# Reshaping a nanobody against a Phytophthora RxLR effector

The starting design was a nanobody modelled with all three of its binding loops, the CDRs, against an RxLR effector protein from Phytophthora.

Target sequence: MQPAFRRNVNTQDIRATPPNPSTHQASTAVLSKRPKDLFELWHEYQIGCGDLKAAKDFTAIERGANKFACSRRKVFWDVVASLVRSGFTSDAAIDKVYSVYGRQLSVSSILVALRADRKNGGHPRLRV

Starting nanobody: QVQLVESGGGLVQPGGSLRLSCAASGISIRYSIMGWYRQAPGKQRELVARSGFSGITIYADSVKGRFTISRDNDKSTVYLQMNSLKPEDTAVYYCNIRYLSSSGESVEVSWGQGTQVTVSS

Here is the predicted structure of the unmutated complex.
Amino acid sequence: MQPAFRRNVNTQDIRATPPNPSTHQASTAVLSKRPKDLFELWHEYQIGCGDLKAAKDFTAIERGANKFACSRRKVFWDVVASLVRSGFTSDAAIDKVYSVYGRQLSVSSILVALRADRKNGGHPRLRV
Amino acid sequence: QVQLVESGGGLVQPGGSLRLSCAASGISIRYSIMGWYRQAPGKQRELVARSGFSGITIYADSVKGRFTISRDNDKSTVYLQMNSLKPEDTAVYYCNIRYLSSSGESVEVSWGQGTQVTVSS
Repeated sequence: MQPAFRRNVNTQDIRATPPNPSTHQASTAVLSKRPKDLFELWHEYQIGCGDLKAAKDFTAIERGANKFACSRRKVFWDVVASLVRSGFTSDAAIDKVYSVYGRQLSVSSILVALRADRKNGGHPRLRV
Repeated sequence: QVQLVESGGGLVQPGGSLRLSCAASGISIRYSIMGWYRQAPGKQRELVARSGFSGITIYADSVKGRFTISRDNDKSTVYLQMNSLKPEDTAVYYCNIRYLSSSGESVEVSWGQGTQVTVSS
């Protein structure tokens, strides 16, 4: 049984209590600062980080507020989304990215490598 | 397939403590957002606490400082430690899980059946 709170607070607001009547409701469009692996990076893009505002649903203003993190992560999100559209599960797509760059590399190092490869049309093993 | 079972509710006096548990089966909670919600008679269901990624936690103002959400990924269980309980905390407490479908492109939400918490002298 689904809770009614999402409907009651309009759109995707998951608070069960009524919003404060103030006109300054804080934005909760947040990205994790240090994702532990590529799976966490993809899951938070799709389902949110702690608040339920997923990065895939950020507005232009919210992306601007998270400009550098969004820019660095976009290359990864785009690669996984492309592989999923071509028929991969997201887990298989992420495993494929790991197979290209190595599971020993940090998330940030893999993002750097993906951006470098994007300059040449993307890594051949990640093209659809 | 995904099932959530809450436990740990009961009757307690004002000022007392309870610890709720929510055991998940059919899914790893490592890559999920886990939440506790409550619904008192005649009221809408409200967020109590949420556990997200990288240690991010969210609390309703009414419980901040008294309740603590935590998780144990190895046991696939999320907890709610409730201290300094008040009659206003009386409600059915529900656990939920927000997770990614097997395709990796859609959000799924599953709920437990709830556990009753009653704070009364």

The structures here are predictions, and each binding change reflects a computed assessment of the interface, not a measurement. Residues are numbered sequentially along each chain, without an antibody numbering scheme.

The nanobody straddled a target helix. In CDR1, Y31 lay against target F39, E40 and H43 and hydrogen-bonded to target D37. CDR2 placed F53 on the same helix and covered the following loop, around target C49. CDR3 gathered around target I47 and reached out to target V84. Each mutant was compared with the best design so far, called the parent sequence.

## CDR2 and its neighbours on the target helix

The first mutant combined S54R, I56Y and I58F, and predicted binding improved. Binder S54 had hydrogen-bonded to target E40, whereas arginine formed a salt bridge with it and reached the backbone of target K33. At binder position 56, tyrosine kept isoleucine's contact with target C49, added target S32 and L52, and also hydrogen-bonded to the K33 backbone. Binder F58 stayed against target D51 but left G50.

The longer side chains at 54 and 56 plausibly helped by engaging another target loop, although the pose also shifted and no single mutation can be credited. All three were carried forward.

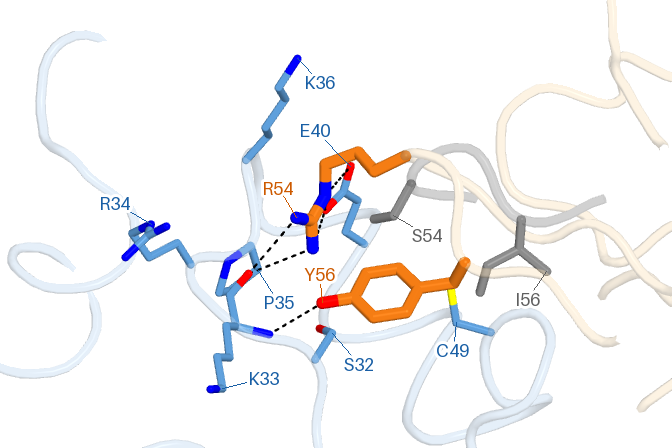
S54R and I56Y beside target S32, K33, E40 and C49, with old side chains in gray, new ones in orange and target residues in blue. These views use one predicted model apiece and draw its polar contacts as dashes; some don't hold up in repeat predictions, and the text doesn't count them.

G52V, F53W and R98L together gave a large predicted loss. Binder V52 pressed against target G50, and W53 added target H43 and E44 to phenylalanine's contacts with E40 and C49. Binder L98 found no stable partner. The nanobody moved, pulling its I33, R50 and Y56 off target C49, G50 and L52, respectively. Extra bulk in CDR2 may have levered it away from that loop.

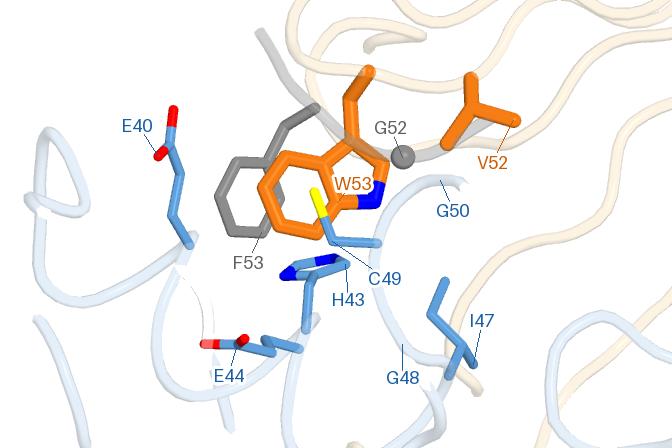
F53W and G52V near target E40, H43, E44, C49 and G50.

Pairing Y31L with Y99V was predicted to be severely damaging. In the parent sequence, Y31 bonded to target D37 and lay along the helix, while binder Y99 only grazed target I47. Leucine has neither a hydroxyl nor a flat ring, which makes Y31L the likelier cause, but the mutant could not be placed reliably enough to show new contacts.

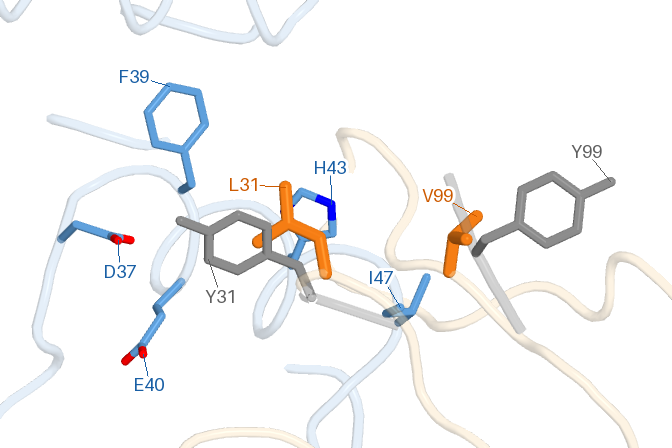
Y31L and Y99V laid onto the parent's pose, near target D37, F39, E40, H43 and I47.

With R54E, T57A and S103D, predicted binding was sharply reduced, and no dependable pose emerged. Glutamate at binder position 54 would face target E40, probably turning a salt bridge into repulsion. The other mutations may have contributed: binder T57 had only brushed target D51, but binder S103 had shared a backbone hydrogen bond with target S90.

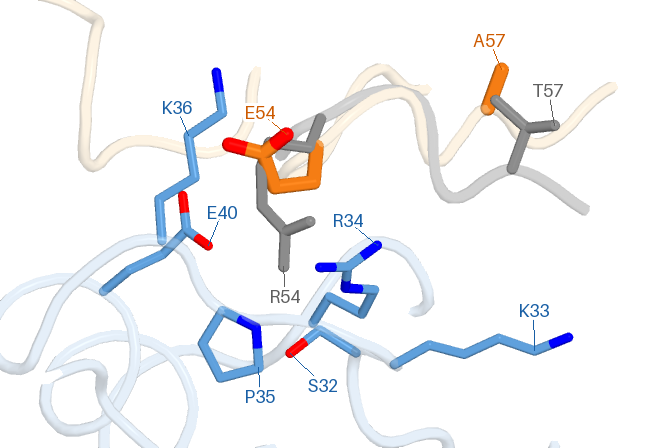
R54E and T57A, shown with target K33, K36 and E40.

The Y31N and F53R mutant was predicted to impair binding greatly. It removed two aromatic rings that had rested against target E40, with binder F53 also covering target C49. Its position on the target was uncertain, but a small amide and a flexible charged chain were presumably poor substitutes for those broad surfaces.

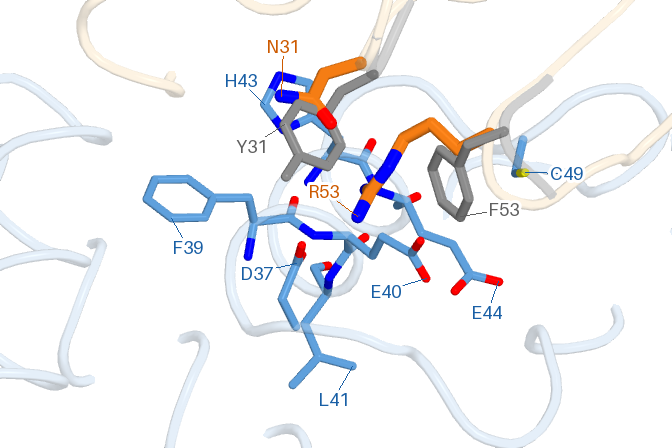
F53R and Y31N overlaid on the parent's pose, beside target D37, E40, H43 and C49.

## Around target C49, I47 and V84

Y56I, E105F and V107T brought a predicted loss. Returning binder position 56 to isoleucine preserved contact with target C49 and L52 but gave up target S32 and the bond to the K33 backbone. Binder F105 spread beyond target V84 onto W42, A81 and R85, binder T107 stayed on target I47, and binder R54 gained a hydrogen bond to target S32. These additions may have been too little to replace the tyrosine.

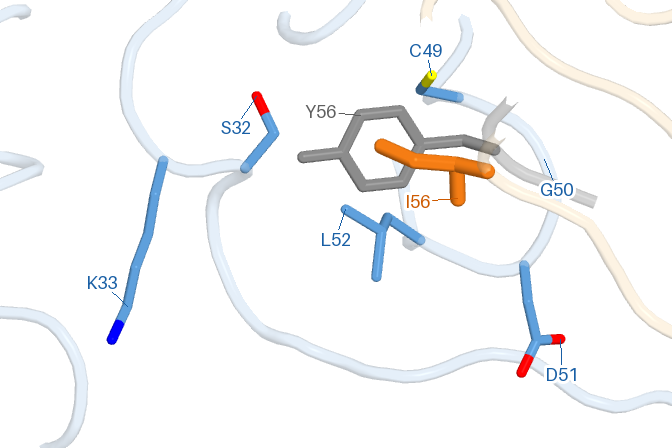
Y56I among target S32, K33, C49 and L52.

I33V with E108K was predicted to be advantageous. The smaller valine still touched target I47 and C49, though no longer G48, and binder position 108 had no lasting contact before or after. The pose shifted, and binder L100 lost its contact with target I47. The contacts do not explain the gain. Both mutations joined the parent sequence.

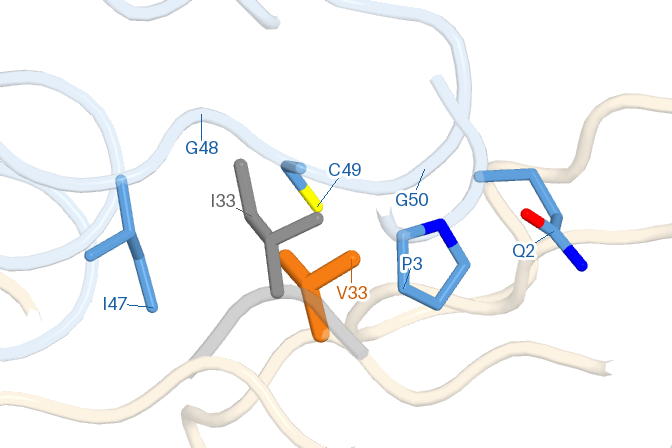
I33V next to target I47, G48 and C49.

Combining R50Q, Y56L and V109I reduced predicted binding steeply. Binder R50 had rested on target G50, which glutamine scarcely reached. Leucine kept only target C49 from among the tyrosine's partners, and binder position 109 remained without a steady contact. As the pose changed, binder V33 also lost target C49. A looser hold on the target's loops is a reasonable explanation.

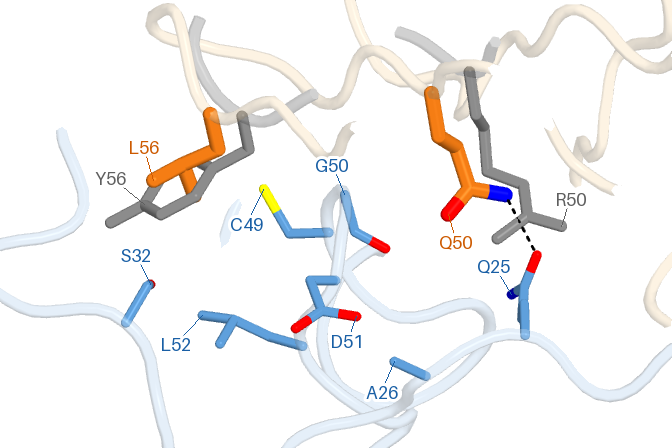
Y56L and R50Q with target Q25, A26, S32, C49, G50 and L52.

R54M, R98N and E105N produced a predicted gain. Methionine gave up arginine's salt bridge and backbone hydrogen bond, instead settling among target S32, P35, E40, E44 and C49. In the shifted pose, binder R30 took over the salt bridge to target E40, and binder F53 picked up target H43 and E44. Binder N98 only skimmed the target, while N105 kept the contact with target V84.

A flexible, uncharged side chain at 54 may have suited this rearrangement, though its effect was not isolated. This mutant became the parent sequence.

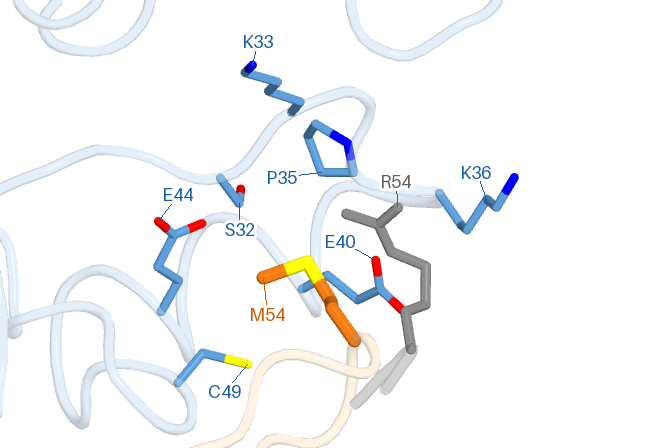
R54M amid target S32, P35, E40, E44 and C49.

## The CDR3 tip and the CDR1 contact

Predicted binding was essentially unchanged by S51L, S103R and V107L. Binder position 51 still hardly met target G50. Binder R103 kept the backbone bond to target S90, which needs no particular side chain, and added a bond to the backbone of target V84. Binder L107 held target I47 while exchanging Q46 for T23. The parent sequence was retained.

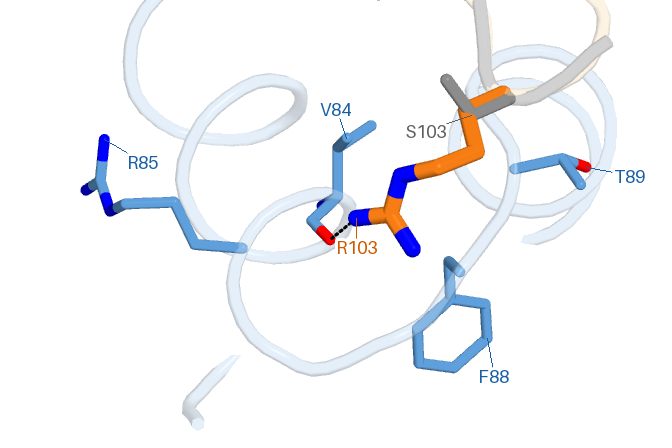
S103R beside target V84, R85, F88 and T89.

When S103R was paired with Y31D, the result was a large predicted loss, with no trustworthy pose. Because S103R had just been tolerated in other company, suspicion falls on Y31D. Aspartate would remove the ring and put a negative charge beside the target's acidic D37 and E40.

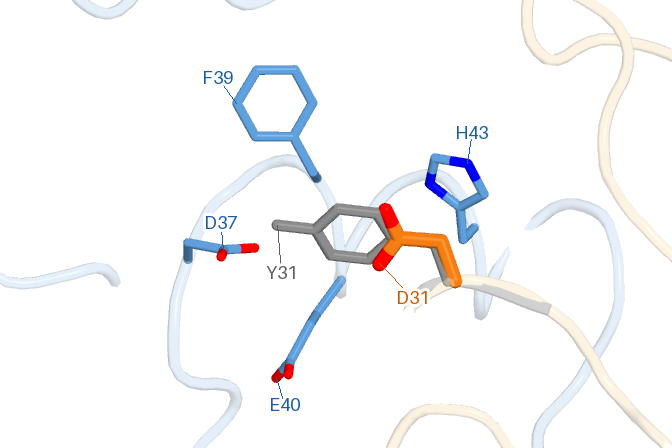
Y31D placed on the parent's pose, facing target D37, F39, E40 and H43.

T57E, Y99G and N105D were predicted to be highly damaging, and the complex could not be modelled with confidence. Binder T57 and Y99 had made only glancing contacts, and binder N105 had touched target V84, so the old contacts explain little. Glycine might have loosened CDR3, or the new glutamate might have been repelled by target D51.

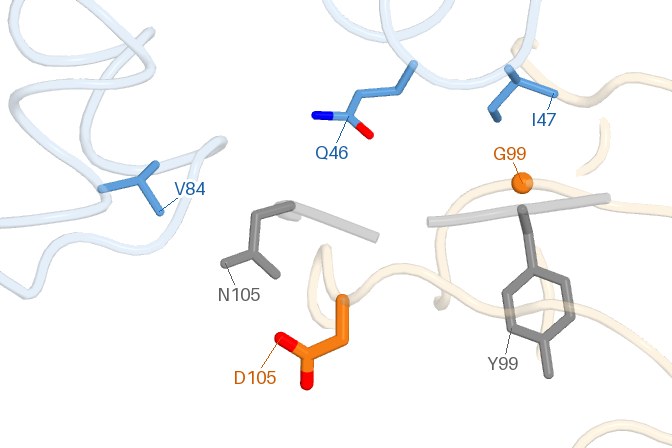
N105D and Y99G superimposed on the parent's pose, near target Q46, I47 and V84.

## The flanking loops and the start of the helix

A mutant carrying R50M, F53V and S102R was predicted to impair binding severely. By now, binder R50 hydrogen-bonded to the backbones of target Q25, A26 and G50, a role methionine cannot fill. Valine would also cover less of the helix than binder F53 had, while binder S102 had been only lightly in touch with target T89. With no reliable pose for the mutant, these remain inferences.

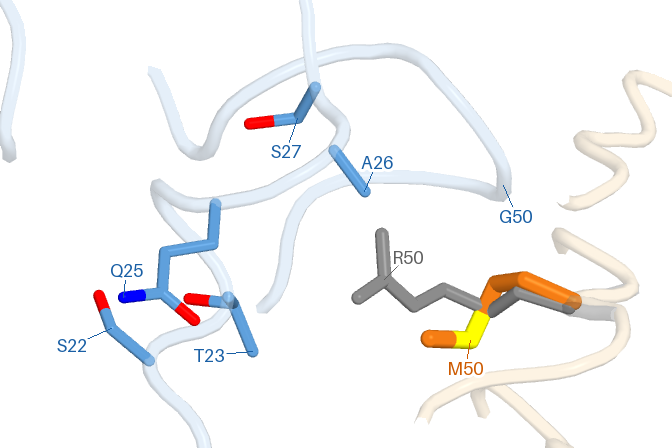
R50M laid onto the parent's pose, near target Q25, A26 and G50.

M54G, S103T and N105V were predicted to be tolerated, with little net change. Glycine lost all of methionine's steady contacts, and binder F53 and V107 let go of target H43 and Q46, respectively. Binder T103 kept the backbone bond to target S90, and V105 still met target V84. Methionine's packing therefore seemed dispensable despite its extent. These mutations were not carried forward.

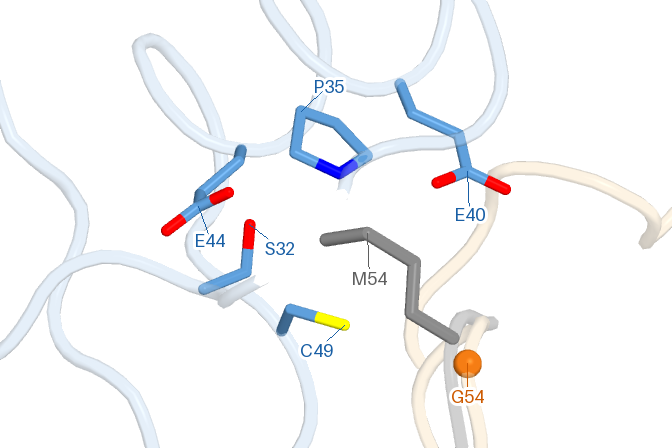
M54G with target S32, P35, E40, E44 and C49.

R50K, Y56S and T57P led to a heavy predicted loss. Lysine kept the positive charge but bonded to target S27 in place of arginine's backbone partners, suggesting that arginine's branched hydrogen-bonding tip mattered. Binder S56 made a backbone bond to target D51 but lost the tyrosine's packing and its link to target K33. Binder P57 remained marginal to the interface, though proline could have distorted CDR2.

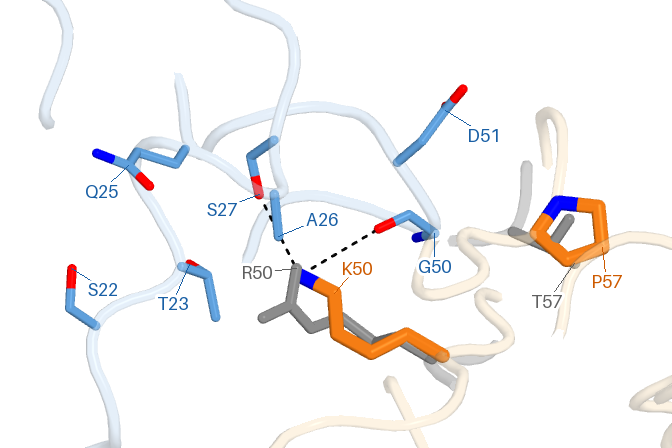
R50K and T57P near target Q25, A26, S27, G50 and D51.

With Y31F and G104R, predicted binding was greatly reduced. Phenylalanine still lay against target F39, E40 and H43 but, lacking the hydroxyl, lost target D37. Binder R104 lost glycine's backbone bond to target W42. Nearby, binder S103 parted from target S90 and binder L100 from target I47. The missing hydroxyl, a CDR3 turn that needed glycine's flexibility, or both could be responsible.

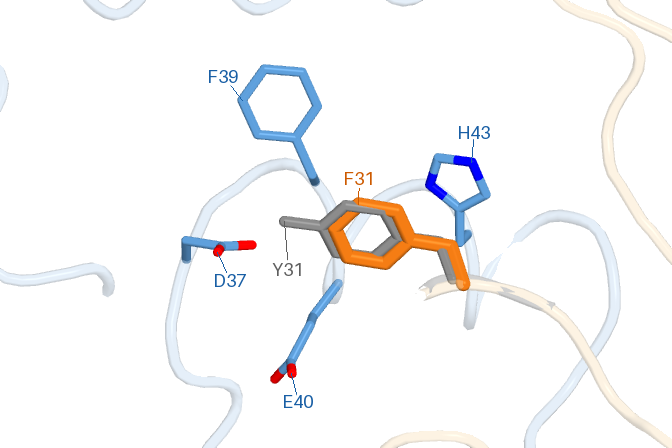
Y31F against target D37, F39, E40 and H43.

## The whole interface

The best design was the parent sequence established by R54M, R98N and E105N. Relative to the start, it carried I33V, S54M, I56Y, I58F, R98N, E105N and E108K, and showed a large predicted gain in binding. Its confidently modelled interface extended into the nanobody framework, where Y37, R45 and W111 lay against a target stretch containing P18 and P21.

Final nanobody: QVQLVESGGGLVQPGGSLRLSCAASGISIRYSVMGWYRQAPGKQRELVARSGFMGYTFYADSVKGRFTISRDNDKSTVYLQMNSLKPEDTAVYYCNINYLSSSGNSVKVSWGQGTQVTVSS

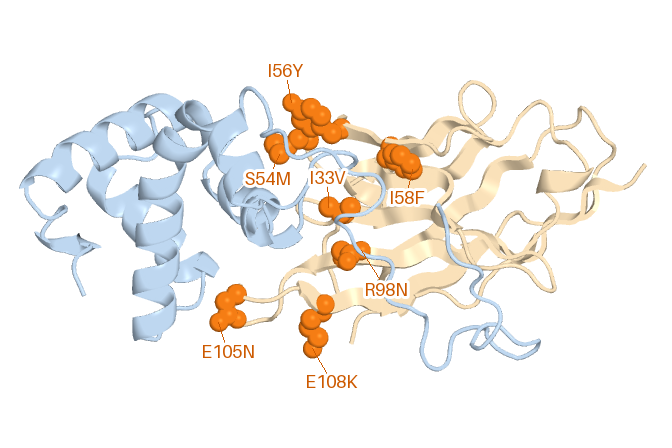
The final complex, with the target in pale blue, the binder in pale orange and side chains that differ from the start as orange spheres.

Since mutations always came in groups, the preferences at single positions are inferred. The predictions favor aromatic rings against the target helix: tyrosine at binder position 31, with its hydroxyl on target D37, and phenylalanine at 53. For the target's loops, they favor side chains that both pack and hydrogen-bond to exposed backbone, namely arginine at binder position 50 and tyrosine at 56. Binder R30 complements target D37 and E40, while the aliphatic binder residues V33, L100 and V107 surround target I47. The CDR3 tip bonds through its backbone to target W42 and S90, with glycine favored at binder position 104.

There is more freedom at binder positions 54, 103 and 105, which accepted quite different side chains. The predictions argue against new acidic residues facing target D37 and E40, extra bulk at binder positions 52 and 53, and replacing binder Y31, R50 or Y56, even with chemically similar residues.